Target, an addiction module antidote protein from Hyphomicrobiales: MAIETTPWEGTELLTSDEAIQAYLEIAFEDGDTKDIAMALGNIAKAKGMTHVAKEAGITREALYKSLSEKGDPKLSTLLGVMKALGLQLTVTPAHEAA

Starting antibody Fv: VH: EVQLVESGGGLVQPGGSLRLSCAASGFTEIGLHSNWVRQAPGKGLEWVANINTLFGTIYYVDSVRGRFTISRDNAKNSLYLQMNSLRAEDTAVYYCARRVRGEDEKGIRYHYYWGQGTLVTVSS VL: DIQMTQSPSTLSASVGDRVTITCRASQSIYNNLAWYQQKPRKAPKLLIYKASTLQSGVPSRFSGSGSGTEFTLTISSLQPDDFATYYCQQRRYGYSTFGGGTKVEIK

The predicted pose of the binder on its target:
Amino acid sequence: MAIETTPWEGTELLTSDEAIQAYLEIAFEDGDTKDIAMALGNIAKAKGMTHVAKEAGITREALYKSLSEKGDPKLSTLLGVMKALGLQLTVTPAHEAA
Amino acid sequence: EVQLVESGGGLVQPGGSLRLSCAASGFTEIGLHSNWVRQAPGKGLEWVANINTLFGTIYYVDSVRGRFTISRDNAKNSLYLQMNSLRAEDTAVYYCARRVRGEDEKGIRYHYYWGQGTLVTVSS
Amino acid sequence: DIQMTQSPSTLSASVGDRVTITCRASQSIYNNLAWYQQKPRKAPKLLIYKASTLQSGVPSRFSGSGSGTEFTLTISSLQPDDFATYYCQQRRYGYSTFGGGTKVEIK
Repeated sequence: MAIETTPWEGTELLTSDEAIQAYLEIAFEDGDTKDIAMALGNIAKAKGMTHVAKEAGITREALYKSLSEKGDPKLSTLLGVMKALGLQLTVTPAHEAA
Repeated sequence: EVQLVESGGGLVQPGGSLRLSCAASGFTEIGLHSNWVRQAPGKGLEWVANINTLFGTIYYVDSVRGRFTISRDNAKNSLYLQMNSLRAEDTAVYYCARRVRGEDEKGIRYHYYWGQGTLVTVSS
Repeated sequence: DIQMTQSPSTLSASVGDRVTITCRASQSIYNNLAWYQQKPRKAPKLLIYKASTLQSGVPSRFSGSGSGTEFTLTISSLQPDDFATYYCQQRRYGYSTFGGGTKVEIK
């Protein structure tokens, strides 16, 4: 996957399901909890915060708080947001090839 | 071709302000982290601030929190460090450093780049 | 806050020697450790990231090992170009901290 190095602003590159999936994969691969919360928040903004909150079964305000830089979403919130995005979690072995 | 160039260093009195800039050019891969790292004369490396250029998260070392502000201008591919309330202890060479993520047929790779630094001197 | 303790601070060695530098984190950083080489008046150069992954273009005599809280940089056979100062850096969180550095000097 070739990704442009031009500065990225918020949600402007999150215009396709493929781009959103790749963005989120980087967040889980490389990010800490704060990064992951922010990444999901950016995706939710791109998809519409009200729509995502409704499908996740929480208020828009709760979603915003959970998916902010200071947020630490509950597992149920994470799973609800993933379902709203049409995504599911899977596991693969962690492997550090040299 | 890939280049990070810092600017904005100079001599300033204690309590003063400076704005450092880091211009990036030649990058074709996605940026992950943009950092400011400093080195006082004769001393070791000290990380100062980070912005995750993909997600927007920001971190500072405690000694500069509240005085320094890291920011970026995506249109100009530039990183900034606004330094206020400068102290003698802030005297250092300031480096801009960037980690980018690439992918090729062998998998995911990270590339790390550093500028050559800009000197900030805080003295009466 | 994660403290990085690097040892030794200075090391004297001869060309051909096996050199070992250690770095200890105050809490687990898993494999989120990088090693840098720095020569006077030059920007640092990344040698190793993710504790053991060699950066492109770095000679194979450099290797990294460890996980959790204990990490080692090894130079299997010291070369004249390797006399420099070495730093470890933890990268587990969005903030970073460096070790105090190890100056490798000619014996």

The site is a largely helical patch of the target, where Y23, I26, A27, M38 and A39 form a nonpolar surface beside the acidic E29, D30, D32 and D35. HC and LC mark the antibody's heavy and light chains, each numbered sequentially.

At the start, HC L54 and HC F55 in CDR-H2 lie on the nonpolar surface, while HC T57 and HC Y59 hydrogen-bond to target D35 and D32, respectively. From CDR-H3, HC R99 forms a salt bridge with target D30, and HC R101 with target E29. None of these antibodies was made or assayed; all structures and outcomes are computed.

## Candidate 1

Q: What does HC Y110K, in CDR-H3, do to the starting design?

A: Predicted binding is reduced. The tyrosine only grazes target E29 and D30, and a lysine might seem a natural partner for those acids. The variant has no reliable modelled pose, however, so contacts cannot explain the loss. The starting design stays.

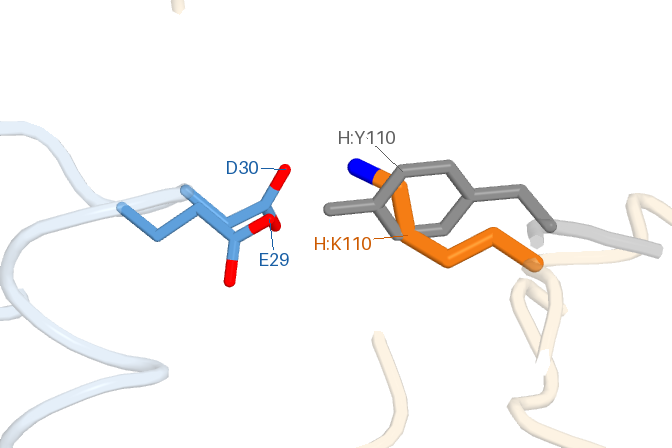
HC Y110K overlaid on the earlier pose near target E29 and D30, with the old side chain gray, the new one orange and target residues blue. In every panel, a dashed line is a polar contact in that particular model; the text follows the consensus of the predictions, so the two can differ.

## Candidate 2

Q: How does HC T53L + LC Y49N fare?

A: The pair improves predicted binding and is carried forward. In CDR-H2, HC T53 hardly reaches target W8, whereas the leucine variant makes a backbone hydrogen bond to it. LC position 49, in the framework, has no lasting target contact before or after. As the pose adjusts, HC R72 settles against target W8 and HC R109 forms a salt bridge with target E29. These additions may explain the gain, but neither edit can be credited alone.

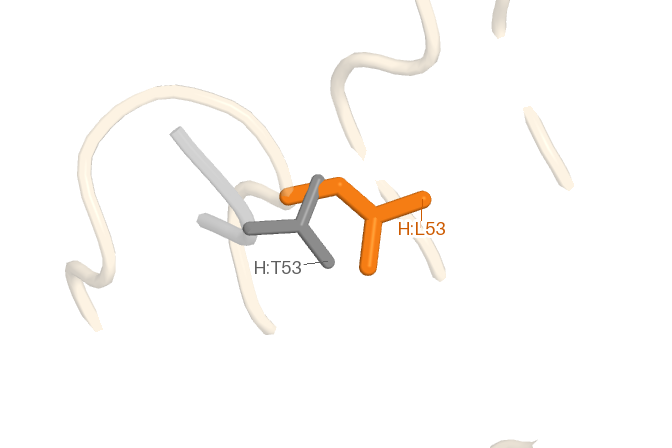
HC T53L, with no target residue near enough to draw.

## Candidate 3

Q: What follows from LC R91M, in CDR-L3?

A: Predicted binding is improved, making this the best design so far. Neither arginine nor methionine holds a contact with the target. The pose moves, so removing the charge may act indirectly through the arrangement of the loops, but no direct contact accounts for it.

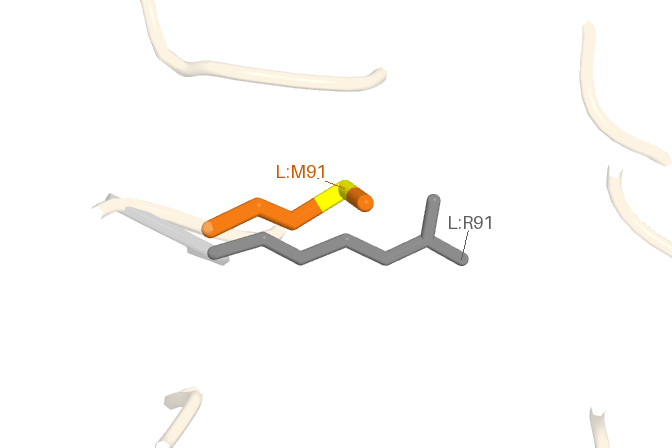
LC R91M, with no target residue within drawing range.

## Candidate 4

Q: What is the effect of HC F55I + LC K50R?

A: Predicted binding is greatly reduced, and both edits are dropped. The HC F55 ring rests against target Y23, I26, A27, D35 and A39; isoleucine keeps only D35. In CDR-L2, LC position 50 loses a faint touch with target A97.

The antibody repositions, picking up contacts with target A2, T6 and I26 but losing packing on K34 and backbone hydrogen bonds to Y23 and E69. Loss of the broad ring is a plausible cause, though the edits are not separated here.

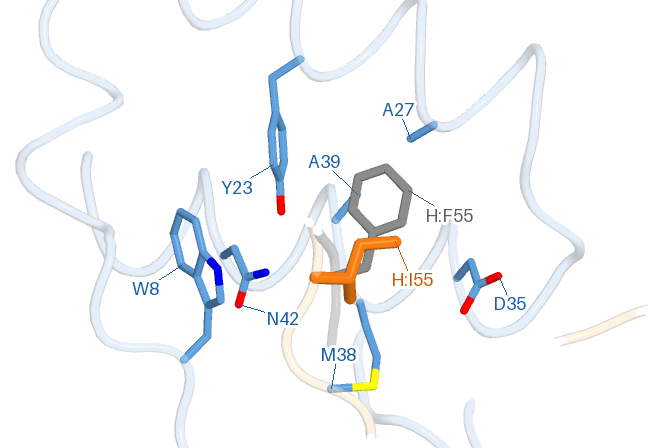
HC F55I among target W8, Y23, A27, D35, M38, A39 and N42.

## Candidate 5

Q: Two tyrosines change in HC Y59F + HC Y110T. What happens?

A: Predicted binding is sharply reduced, so both tyrosines stay. Phenylalanine at HC 59 still lies against target K34 but lacks the hydroxyl that bonds to target D32. In the best design so far, HC Y110 hydrogen-bonds to target E29 and meets target A98 through packing and a backbone bond; threonine keeps none of this. The pose also shifts. Each edit removes a bond to an acid, and either could contribute.

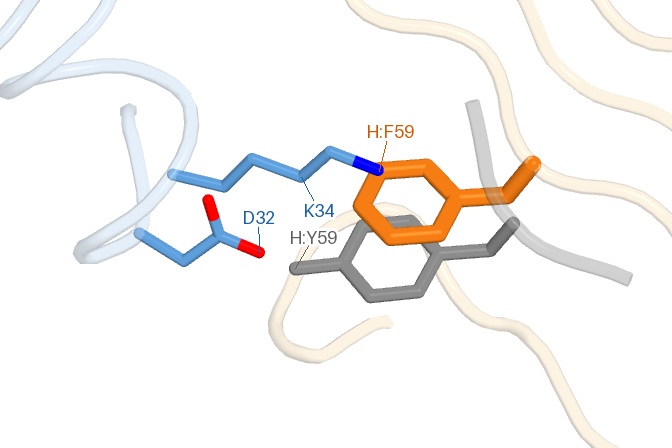
HC Y59F beside target D32 and K34.

## Candidate 6

Q: How does the design respond to HC H111R, in CDR-H3?

A: Predicted binding is improved, and the edit is kept. Neither side chain makes a stable contact with the target. Extra positive charge may suit the acidic site from a distance, but that is an inference the contacts do not confirm.

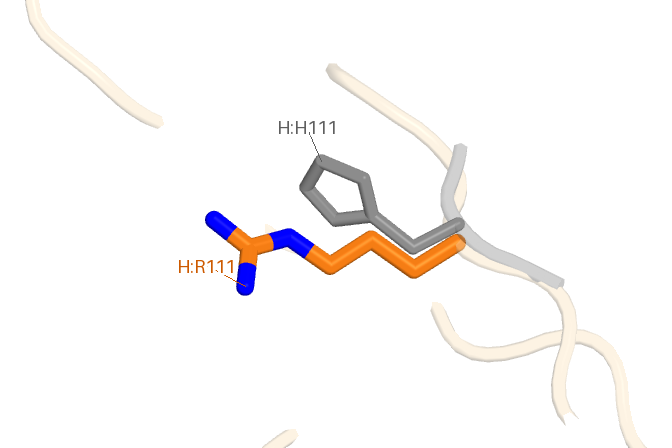
HC H111R, with no target residue close enough to show.

## Candidate 7

Q: What comes of HC F55W?

A: Predicted binding is greatly reduced, and phenylalanine stays. Tryptophan covers the same target residues, adds M38 and hydrogen-bonds to D35, but the backbone bond to target N42 disappears. In the altered pose, HC N52 loses its bond to target D35 and HC R101 its packing against target E29. The larger ring probably displaces its neighbors, so more contacts at one position need not help the whole interface.

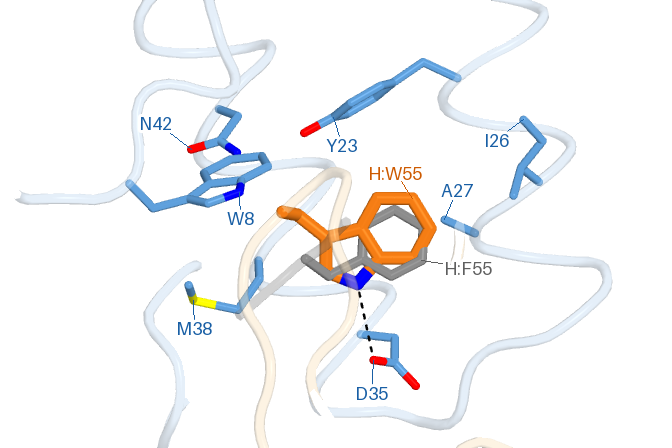
HC F55W among target W8, Y23, I26, A27, D35, M38 and N42.

## Candidate 8

Q: What does HC N52D + HC L53N do in CDR-H2?

A: It strongly reduces predicted binding and is discarded. Beforehand, HC N52 hydrogen-bonds to target D35, while HC L53 no longer has a consistent contact. The variant cannot be placed with confidence. Aspartate could repel target D35 where asparagine can donate a bond, although the other edit may also matter.

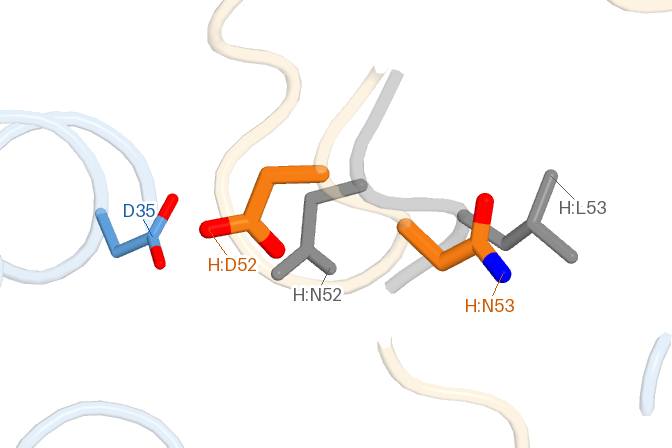
HC N52D + HC L53N superimposed on the earlier pose beside target D35.

## Candidate 9

Q: How does HC Y110N + LC K50M compare with the best design so far?

A: Predicted binding is much reduced, and neither edit is retained. LC M50 gains a contact with target A97, but HC N110 loses the tyrosine's hydrogen bond to target E29, perhaps for lack of reach. The pose changes, costing the HC N52 bond to target D35, HC L54 packing against target Y23 and the HC R99 salt bridge to target D30. Which edit drives this is unresolved.

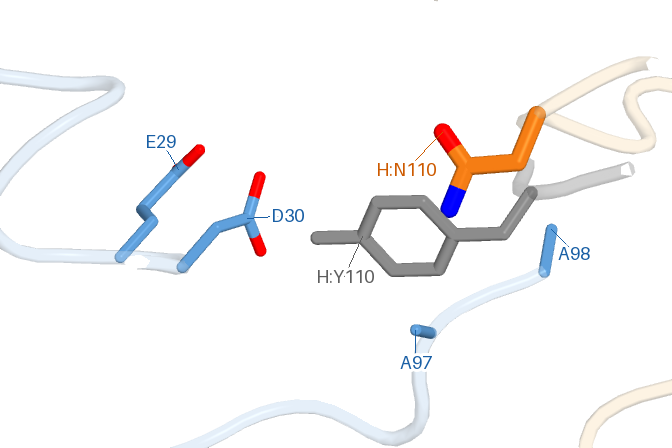
HC Y110N with target E29, D30, A97 and A98.

## Candidate 10

Q: What is the result of HC L53D + HC L54M?

A: Predicted binding is reduced, so the leucines remain. Aspartate at HC 53 merely brushes target W8. Methionine at HC 54 preserves the contacts with target Y23 and I26, but exchanges packing against target W8 for a backbone hydrogen bond as the pose moves. That lost packing, or a new negative charge near an acidic site, could be responsible.

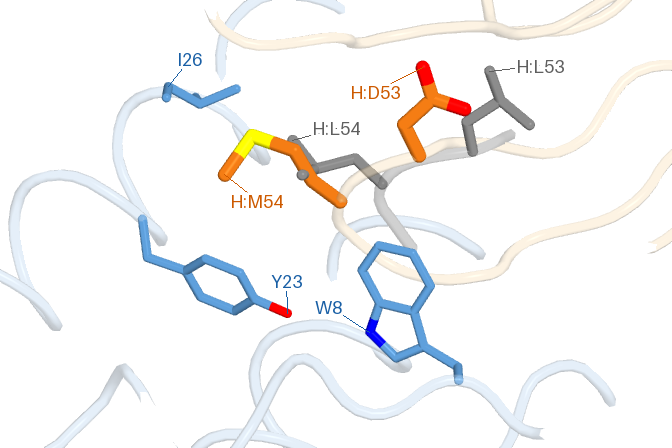
HC L53D + HC L54M near target W8, Y23 and I26.

## Candidate 11

Q: What happens with HC F55T + LC N31A?

A: The pair reduces predicted binding and is set aside. Threonine hydrogen-bonds to target D35 and keeps the backbone bond to N42, but no longer covers target Y23, I26, A27 or A39. HC H33 gains a bond to target D30, while LC position 31 stays clear of the target. The new polar bonds seem not to repay the lost nonpolar packing.

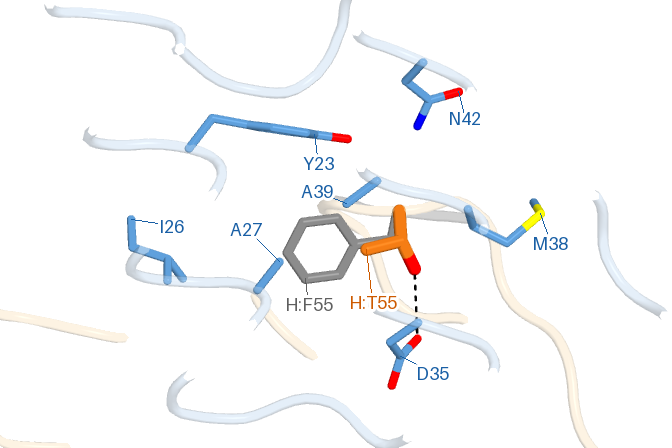
HC F55T among target Y23, I26, A27, D35, M38, A39 and N42.

## Candidate 12

Q: How does HC F55N fare?

A: Predicted binding is severely reduced, and the edit is dropped. No dependable pose emerges, so the new contacts are unknown. A small polar amide is presumably a poor substitute for a ring lying across target Y23, I26, A27 and A39.

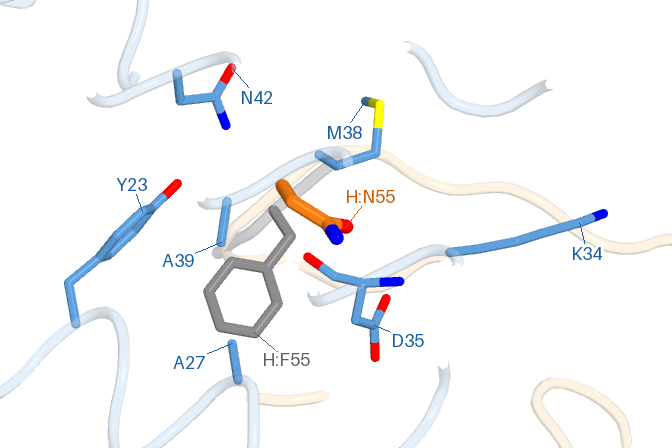
HC F55N overlaid on the earlier pose with target Y23, A27, K34, D35, M38, A39 and N42.

## Candidate 13

Q: What does HC F55I do on its own?

A: Predicted binding is reduced, and phenylalanine is retained. Isoleucine touches target A27, D35, M38 and A39 and keeps the backbone bond to N42, but misses Y23 and I26. With the shift in pose, HC L54 loses its backbone bond to target Y23. Hydrophobicity alone appears insufficient. The loss is milder than in candidate 4, but that design also lacks HC H111R, so the difference cannot be assigned simply to LC K50R.

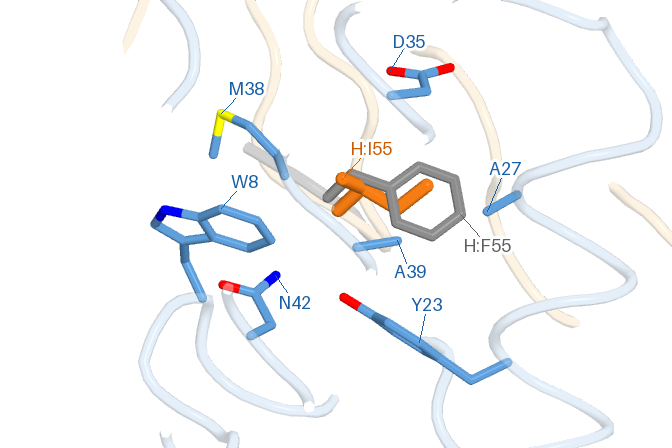
HC F55I with target W8, Y23, A27, D35, M38, A39 and N42.

## Candidate 14

Q: HC F55Y adds a hydroxyl to the ring. What is the effect?

A: It reduces predicted binding and is not kept. Tyrosine hydrogen-bonds to the backbone of target Y23 and A27 but gives up the contacts with I26 and N42. The pose adjusts, and HC N52 loses its bond to target D35, while HC L54 and HC R101 lose packing against target Y23 and E29, respectively. Making room for the hydroxyl seems to cost more than its bonds return.

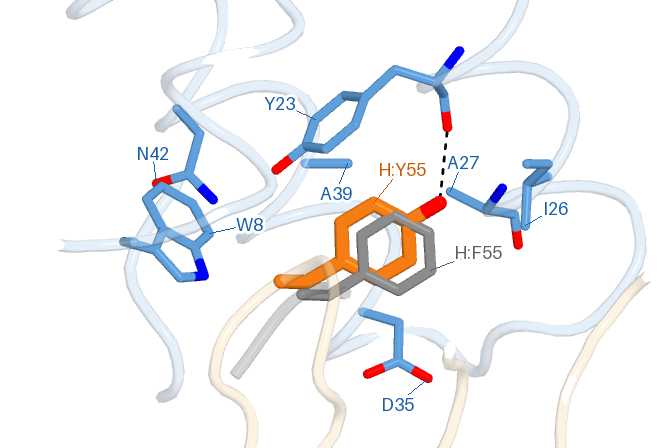
HC F55Y among target W8, Y23, I26, A27, D35, A39 and N42.

## Candidate 15

Q: What follows from HC E29D + HC F55R?

A: Predicted binding is greatly reduced, and both edits are discarded. HC E29, in CDR-H1, has no regular target contact beforehand, and the variant yields no trustworthy pose. Replacing the HC F55 ring with a charge on a nonpolar surface is the likelier cause, though it is not isolated.

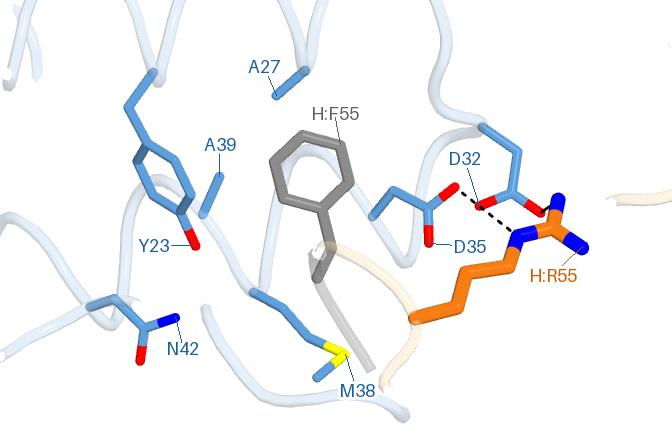
HC F55R placed on the earlier pose with target Y23, A27, D32, D35, M38, A39 and N42.

## Candidate 16

Q: What does HC R99Y do in CDR-H3?

A: Predicted binding is sharply reduced, so arginine stays. Its salt bridge to target D30 vanishes, and tyrosine finds no stable partner. The shifted pose also loses the HC N52 bond to target D35, along with HC R101 packing and the HC Y110 bond at target E29. The salt bridge may help hold these other contacts in place.

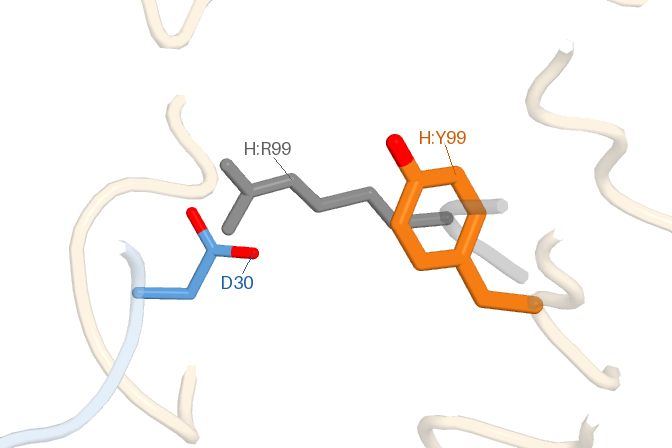
HC R99Y beside target D30.

## Candidate 17

Q: How does HC H33K + LC Y93D turn out?

A: Predicted binding is essentially unchanged, and the pair is not adopted. In CDR-H1, histidine skims target D30 and D35, and lysine likewise skims D32 and D35. In CDR-L3, the tyrosine's packing against target D32 fades to a light touch, while a shift brings HC R72 against target W8. The edits may each matter little, or they may offset one another.

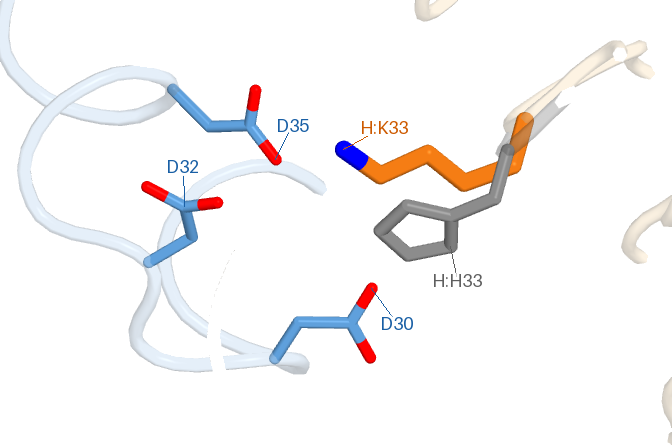
HC H33K near target D30, D32 and D35.

## Candidate 18

Q: What is the effect of LC N31H, in CDR-L1?

A: It leaves predicted binding about unchanged and is not carried forward. Although LC N31 touches target E96 in the starting design, neither side chain has a persistent contact now, which fits the neutral result.

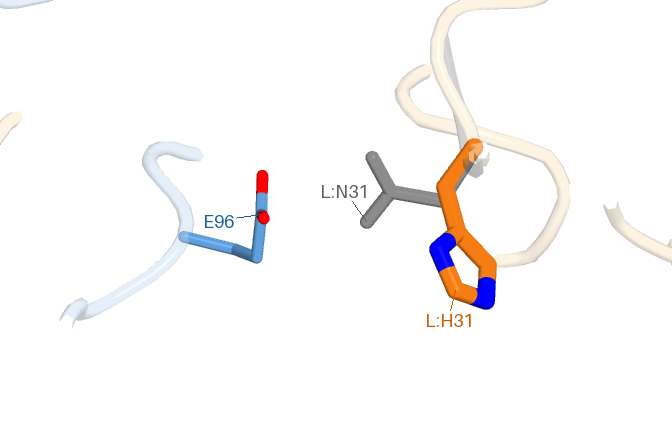
LC N31H with target E96.

## The resulting design

The best design overall is candidate 6, carrying HC T53L + HC H111R + LC Y49N + LC R91M. Its predicted binding is greatly improved over the start, and its interface is modelled with moderate confidence.

Final sequence: VH: EVQLVESGGGLVQPGGSLRLSCAASGFTEIGLHSNWVRQAPGKGLEWVANINLLFGTIYYVDSVRGRFTISRDNAKNSLYLQMNSLRAEDTAVYYCARRVRGEDEKGIRYRYYWGQGTLVTVSS VL: DIQMTQSPSTLSASVGDRVTITCRASQSIYNNLAWYQQKPRKAPKLLINKASTLQSGVPSRFSGSGSGTEFTLTISSLQPDDFATYYCQQMRYGYSTFGGGTKVEIK

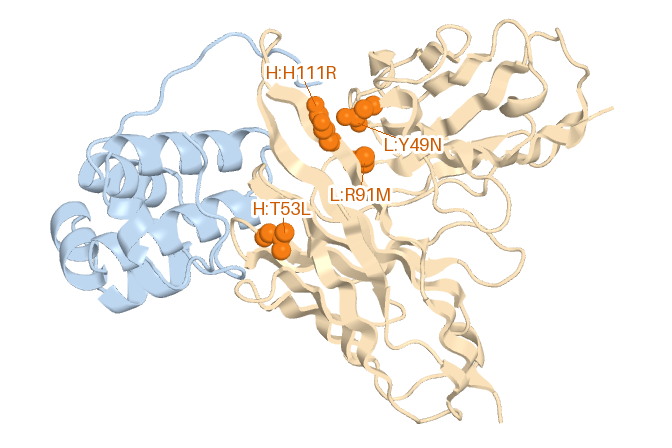
The final complex, with the target pale blue, the antibody pale orange and side chains that differ from the start as orange spheres.

## What this target wants

None of the retained edits holds a steady target contact in the final model, so their benefit is probably indirect. The interface rests mainly on CDR-H2 and CDR-H3 residues present from the start.

On the nonpolar surface, the predictions favor phenylalanine at HC 55, with leucine at HC 54 against target W8, Y23 and I26. Around it, they favor positive charges and hydrogen-bond donors facing the acids. HC R99 pairs with target D30, HC R101 and HC Y110 engage target E29, HC N52 and HC T57 bond to target D35, and HC Y59 bonds to target D32. Single edits support HC F55, HC R99 and HC Y110 most directly; the rest are inferred from contacts or paired edits.

The predictions argue against making HC 55 larger, smaller or more polar, removing the charge at HC 99 or replacing the tyrosine at HC 110. More tentatively, they disfavor adding acids to CDR-H2. They favor a plain aromatic ring fitted to the nonpolar patch, bordered by side chains that complement the target's negative charge.